# Mutations in a minibinder against a Micromonospora helix-turn-helix protein

The target is a helix-turn-helix protein from Micromonospora.

Target sequence: MPEAPEPPGDTFAERLDWLFRTSRDPAGRPYSVRYVATELTRRGCRISHTHLSNLRQGRAPDPRRSVVDAIAGFFGRPPAFFAEQAGSQDEGDLVHALADPHIKQVAMRLADARLSPEGHAAVVAMIEQVQRLEAAARRRRDDQRHDLERSAAGD

Starting binder sequence: SSLVEEAYENASFVAKELIKNVDDKELKKALKKSKKKIDEAYEEYEKLIEKAEEADEEELEEIDFDIEFQERLMKKRLAEFIKFVMLAAKKANS

Backbone model:
């Protein structure tokens, strides 16, 4: 039956809540918000359990980078676990500009004495690789939305 | 090799050529800074791939989310670097 885990979601709060719901201490028990806030403070990231609870519930604004990194570190996740929310619109704008089917022609016309022919080919290849990464990310988001809609409709 | 690895190799090649050849000091600094961010993100990507190779099936499901998010970060860093490459090419042609 459940062969795939529930995805972490898209917002900071959703991903933080996912970490609390899925992580276990060495004894196999869930972490409390109070315990995590105490441990983050001990590690040099001062945060109250009330503030951490508000972050988990989406009642507080997303925290600054140092707090994000500390939370990710506690749960053993890379900082990228939280990175894409703030950049999803900005990332989309940058990658959208690269999706122009003529971008390779534009790159070739802009390239010059600063790049060898091999350098020009590497730029074109890199643009195509970024476009393929974006297409794969869109497929994963579409699949996750479809799965969530099916789960909600089912019960 | 993966798309992330291939893109990283291409970015490294382009960075070596452009950083040596670009005269604009602020653009050169931006290229170096952007490339360093790619290096750091790629290092984390490699760590996740190694972790996934040693993971059991349950661990792998969670690591796959980490890899997906790291791939999105790599994409962002690469797109930013490409922007600076195209700016450098534009300045050289004007």
């Amino acid at each position: 039956m459940p062969e795939a885990p529930e995805p972490p979601g898209d917002t900071f709060a959703e991903r933080l809540d996912w970490l609390f719901r899925t992580s276990r201490d060495p004894a196999g028990r869930p972490y409390s918000v109070r315990y995590v806030a105490t441990e983050l403070t001990r590690r040099g990231c001062r945060i109250s359990h009330t503030h951490l609870s508000n972050l988990r519930q989406g009642r507080a604004p997303d925290p600054r980078r140092s707090v994000v990194d500390a939370i990710a570190g506690f749960f053993g996740r890379p900082p990228a676990f939280f990175a894409e929310q703030a950049g999803s619109q900005d990332e989309g704008d940058l990658v959208h500009a690269l999706a122009d089917p003529h971008i390779k022609q534009v790159a070739m016309r802009l390239a010059d004495a600063r790049l060898s022919p091999e350098g020009h080919a590497a730029v074109v290849a890199m643009i195509e690789q970024v476009q393929r990464l974006e297409a794969a990310a869109r497929r994963r988001r579409d699949d996750q939305r479809h799965d969530l809609e099916r789960s909600a409709a089912g019960d | 090799s993966s798309l992330v690895e291939e893109a990283y190799e291409n970015a490294s090649f382009v960075a070596k050529e452009l950083i040596k050849n670009v005269d604009d000091k602020e653009l050169k600094k931006a290229l170096k800074k952007s490339k360093k961010k790619i290096d750091e993100a790629y290092e984390e990507y490699e760590k996740l791939i190694e972790k996934a190779e040693e993971a059991d099936e349950e661990e792998l499901e969670e690591i796959d989310f980490d890899i997906e998010f790291q791939e999105r970060l790599m994409k962002k860093r690469l797109a930013e670097f490409i922007k600076f490459v195209m700016l450098a090419a534009k300045k050289a042609n004007s």

Every structure and binding outcome described here is a computational prediction, not a measurement.

## Binder helix 3

Introducing Lys75Ile into the binder raises its predicted affinity for the target. The lysine, in helix 3, forms salt bridges with target Glu91 and Glu134 but lies near the like charge of Arg141. Isoleucine gives up the bridges, still rests against target Leu133 and Glu134, and adds Val95, suggesting that nonpolar packing is worth more here than charge pairing. This candidate becomes the working design.

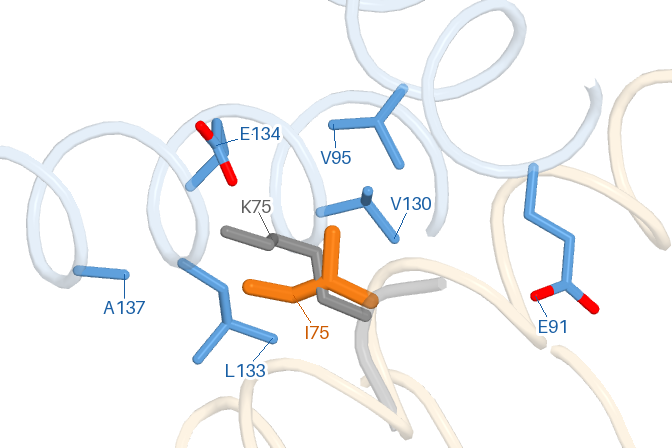
Lys75Ile, with the old side chain in gray, the new one in orange, and target residues including Glu91, Val95, Leu133 and Glu134 in blue. In every panel, a dashed line is a polar contact in that particular model; a bond that most other predictions lack is treated as absent in the text.

With Met86Ile, the binder is predicted to bind about as tightly as the working design. Methionine lies against target Val106 and Ala107, whereas isoleucine meets Ile103. One hydrophobic contact apparently substitutes for another, and Met86 stays.

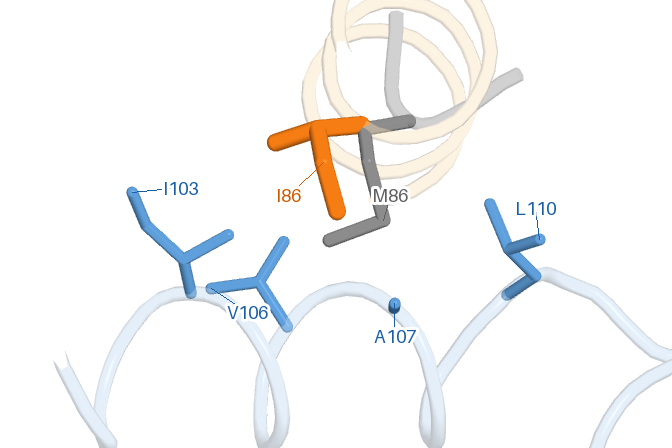
Met86Ile beside target Ile103, Val106, Ala107 and Leu110.

Carrying Phe65His, the binder is expected to bind much like the working design. Phenylalanine covers target Trp18 and the loop residues Pro5, Pro7 and Pro8, while the more polar histidine finds no stable partner. The contacts do not explain why this loss is tolerated. Phe65 is retained.

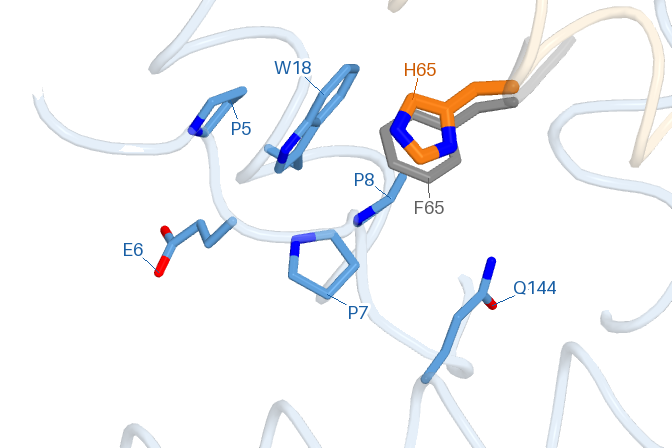
Phe65His near target Pro5, Pro7, Pro8 and Trp18.

## Helix 1 and the ends of helix 3

Val14Gln is predicted to be strongly unfavorable for binding. Valine, in binder helix 1, sits against target Ala122 and Val123. Glutamine instead meets Ala122, Ala125 and Met126, and the binder shifts, losing the packing of its Leu3 and the backbone hydrogen bond from its Ala7 to target Gln129. A longer, polar side chain probably fits this close nonpolar surface poorly, and the mutation is dropped.

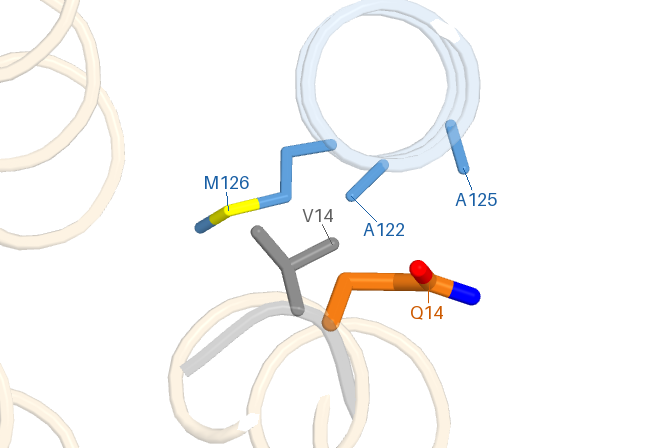
Val14Gln near target Ala122, Ala125 and Met126, with the old binder superimposed on the new pose.

Introducing Lys20Glu, Glu58Asp and Lys90Leu together raises the binder's predicted affinity. Binder positions 20 and 58 make no lasting target contact before or after. Near the end of helix 3, Leu90 reaches target Leu110, which the lysine does not engage, and binder Ala89 gains target Asp112. The leucine pairing is a plausible contributor, but no candidate isolates it. All three mutations enter the working design.

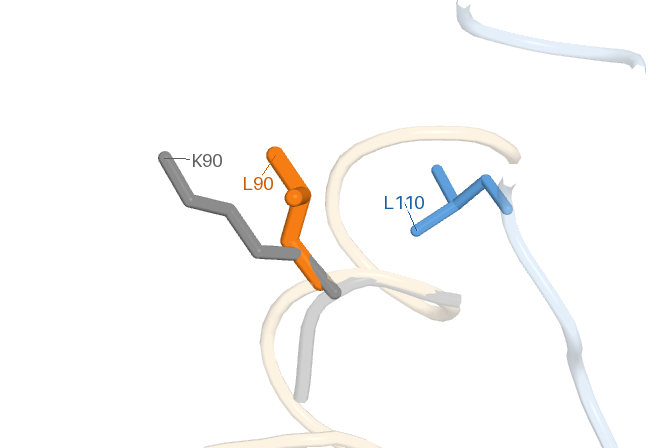
Lys90Leu beside target Leu110.

## Helix 3 and neighboring contacts

With Phe69Val, the binder appears in the model to bind about as tightly as before. The ring, in helix 3, touches target Pro8, Arg15 and Phe81, whereas valine touches Ala80 and Phe81. Binder Phe65 also gains target Phe81, though it loses Pro7 and Trp18. The rearrangement brings no clear benefit, so Phe69 stays.

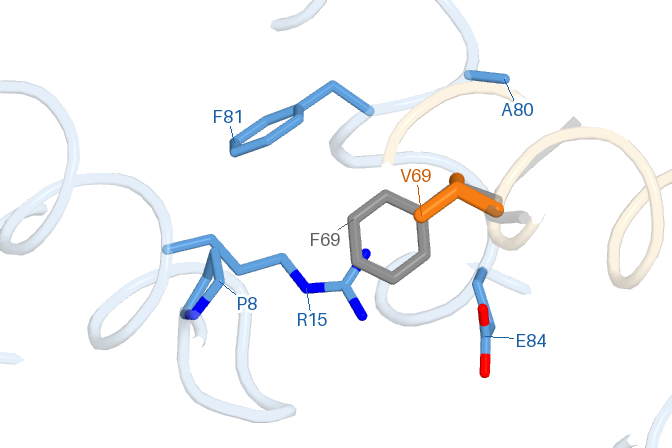
Phe69Val among target Pro8, Arg15, Ala80 and Phe81.

Carrying Ala79Val, the binder is predicted to bind worse than the working design. Alanine fits against target Leu94 and Val95, but valine keeps only Leu94. Binder Ile75 also loses target Val95, and binder Arg77 loses its salt bridge to target Glu91. The branched side chain may be too bulky for these closely packed helices, and it is not kept.

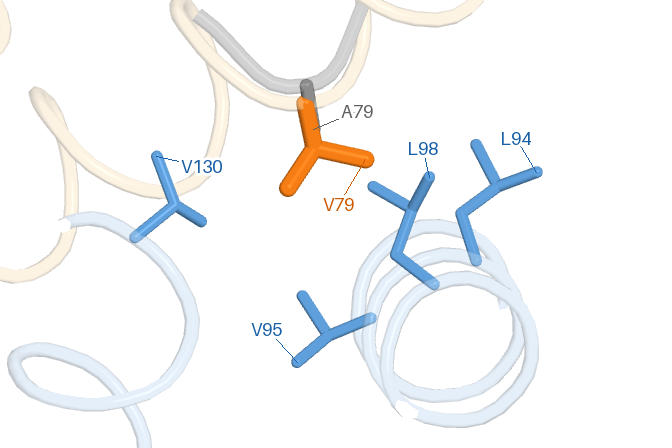
Ala79Val facing target Leu94, Val95, Leu98 and Val130.

The combination of Ala11Arg, Leu18Val and Glu61Met is computed to be unfavorable. Binder Arg11 and Met61 make fuller contact than their predecessors, the first with target Met126 and the second with target Ala4 and Pro5. Binder Val18, however, loses the leucine's contact with target Arg114 and only grazes Leu115, while binder Leu78 and Val85 lose target Met126 and Val123, respectively. These losses may outweigh the gains, but no single mutation can be blamed. None is carried forward.

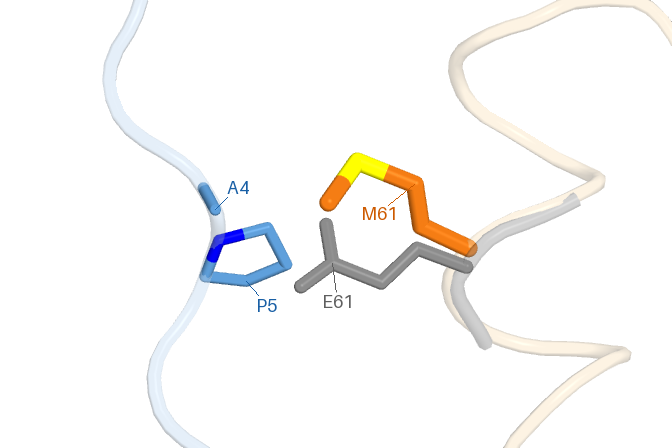
Glu61Met beside target Ala4 and Pro5.

Introducing Glu61Ala into the binder raises its predicted affinity. The glutamate, early in helix 3, only brushes target Ala4 and Pro5. Alanine settles against Pro5, and binder Phe65 gains target Glu6. Removing a negative charge near this acidic, proline-rich loop may let it lie closer. The mutation joins the working design.

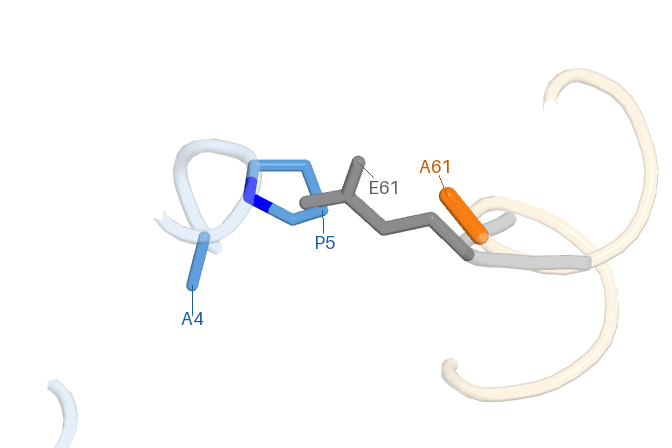
Glu61Ala beside target Ala4 and Pro5.

## The helix 3 face at positions 66, 69 and 86

With Phe69Leu, the binder is predicted to bind less tightly. Leucine preserves the ring's contacts with target Arg15, Ala80 and Phe81 but misses Pro8. Binder Ala61 and Phe65 also lose target Pro5. The loop appears less well held, although valine also misses Pro8 without a comparable penalty. The working design is unchanged.

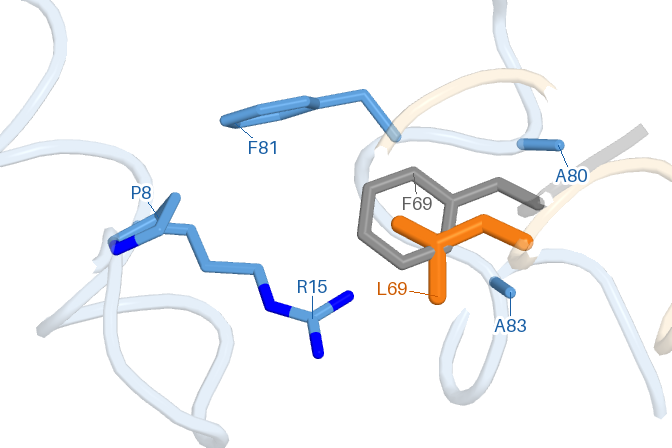
Phe69Leu among target Pro8, Arg15, Ala80 and Phe81.

Carrying Phe69Ile, the binder is expected to bind worse than the working design. Isoleucine keeps target Ala80 and Phe81 but loses Pro8 and Arg15, and binder Phe65 loses target Pro5 and Trp18. Valine touches the same residues as isoleucine and is tolerated, albeit before Glu61Ala is present, so these contacts alone do not account for the difference. Phe69 is retained.

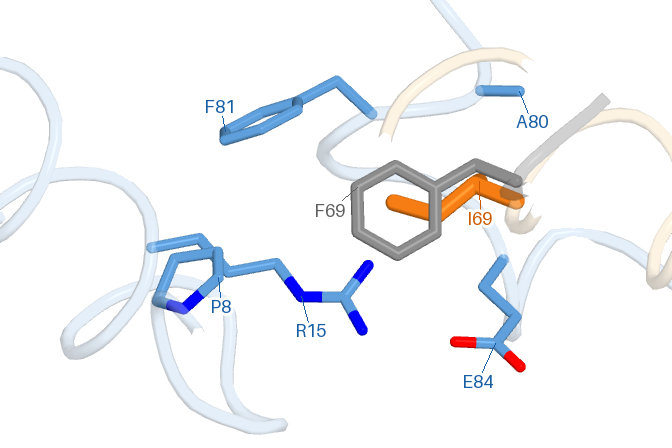
Phe69Ile among target Pro8, Arg15, Ala80 and Phe81.

Met86Glu is unfavorable for predicted binding. In the current working design, methionine spans target Ile103, Val106, Ala107 and Leu110, whereas glutamate touches only Val106. Since isoleucine is tolerated with reduced contact, the likelier cost is placing a charge on a hydrophobic patch. The mutation is discarded.

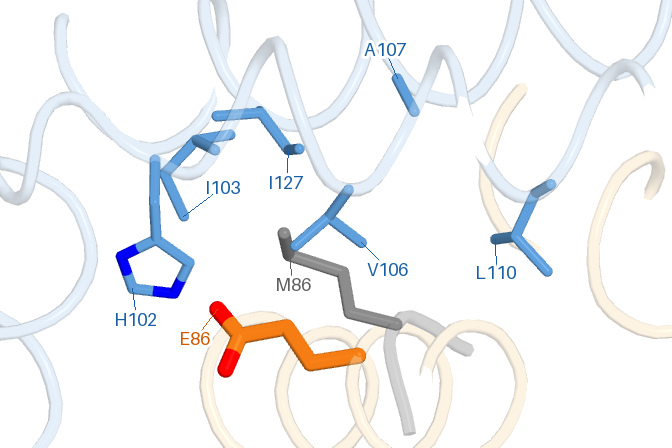
Met86Glu beside target Ile103, Val106, Ala107 and Leu110.

Introducing Asp66Tyr, Phe69Glu and Met86Val together sharply lowers the binder's predicted affinity. Tyr66 forfeits the aspartate's salt bridge to target Arg77 and its packing against Pro78. Like Tyr66, binder Glu69 has no stable partner, leaving the site around target Phe81 without its ring. Binder Val86 keeps target Ile103 and Val106 but loses Ala107 and Leu110. Each position gives up contact, but the individual costs cannot be separated. None of these mutations is kept.

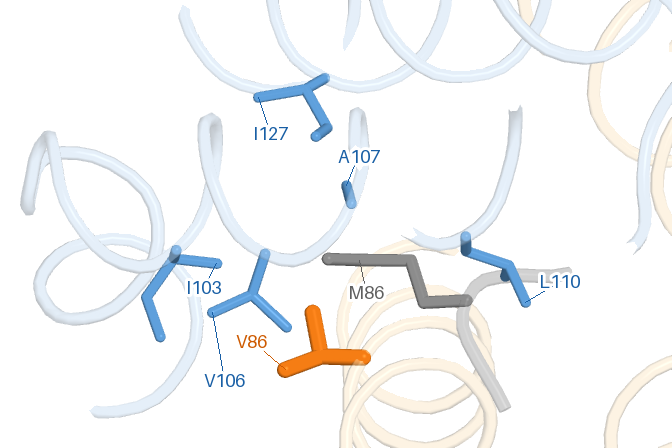
Met86Val beside target Ile103, Val106, Ala107 and Leu110.

## The helix 1 face

With Ala7Gln, the binder appears in the model to bind less tightly. Alanine lies against target Gln129, with a backbone hydrogen bond to it. Glutamine still touches Gln129 and adds Met126, but the bond disappears. Binder Leu3 loses target Arg132 and Leu133, and binder Val4 also loses Leu133. The larger side chain probably lifts the start of helix 1 away, so Ala7 stays.

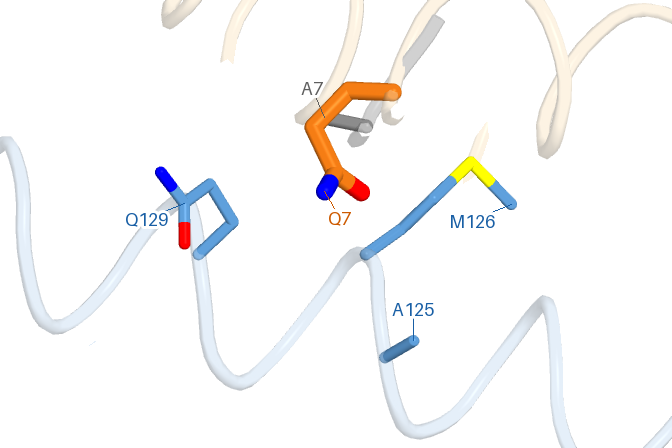
Ala7Gln near target Ala125, Met126 and Gln129.

Carrying Leu18Glu, the binder is predicted to bind worse than the working design. Leucine rests on target Arg114, whereas glutamate turns to Leu115 and hydrogen-bonds to the backbone and side chain of Ser116. Binder Glu17 loses its own bonds to that serine, and binder Asn21 loses target Arg114. The new bonds thus seem merely to replace existing ones, at the expense of packing. Leu18 is retained.

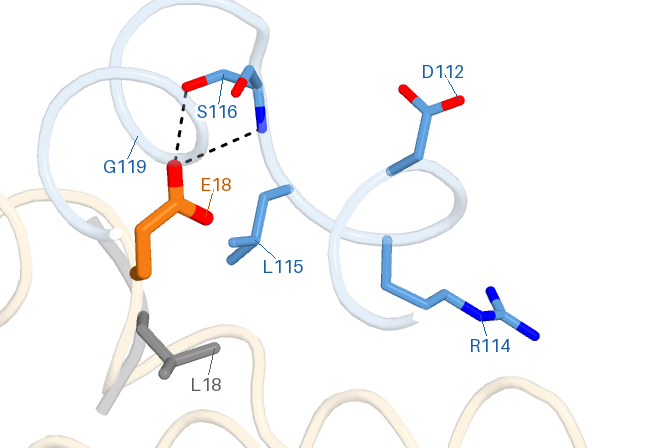
Leu18Glu near target Arg114, Leu115 and Ser116.

## The interface as a whole

The best design carries Lys20Glu, Glu58Asp, Glu61Ala, Lys75Ile and Lys90Leu. It is predicted to bind far better than the starting binder, and its interface is modelled with confidence.

Final binder sequence: SSLVEEAYENASFVAKELIENVDDKELKKALKKSKKKIDEAYEEYEKLIEKAEEADEDELAEIDFDIEFQERLMIKRLAEFIKFVMLAALKANS

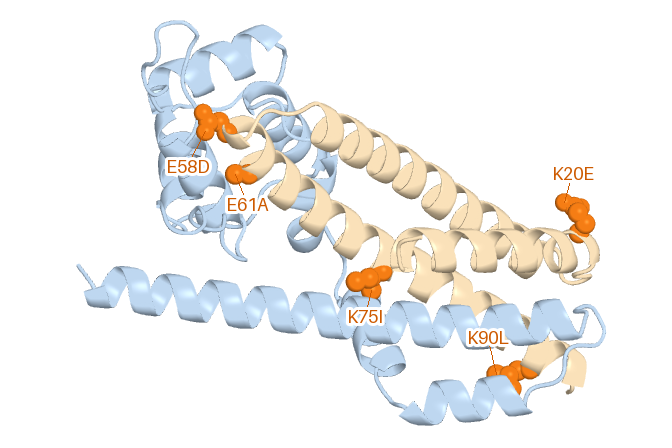
The final complex, with the target in pale blue, the binder in pale orange, and side chains that differ from the start as orange spheres.

The predictions favor a largely nonpolar helix 3 face. Binder position 75 does better with isoleucine than lysine against target Val95 and Leu133, and position 86 accepts methionine or isoleucine on the patch from target Ile103 to Leu110. Binder Leu90 extends that contact, though it is supported only as part of a combination. Binder Leu78, Phe81, Ile82 and Val85, which are never mutated, cover target Val123, Met126, Ile127 and Val130 between them.

Compact side chains are favored where the partners lie close: alanine at binder positions 7, 61 and 79, and valine at 14. No tested replacement improves on binder Phe69 or Phe65, although valine and histidine, respectively, are tolerated. The best design also keeps polar links from binder Glu17 to target Ser116 and from binder Glu62 and Asp66 to target Arg77.

The predictions argue against glutamine at binder positions 7 and 14, valine at 79, leucine or isoleucine at 69, and glutamate at 18 or 86. They favor new contacts that leave the neighboring packing intact.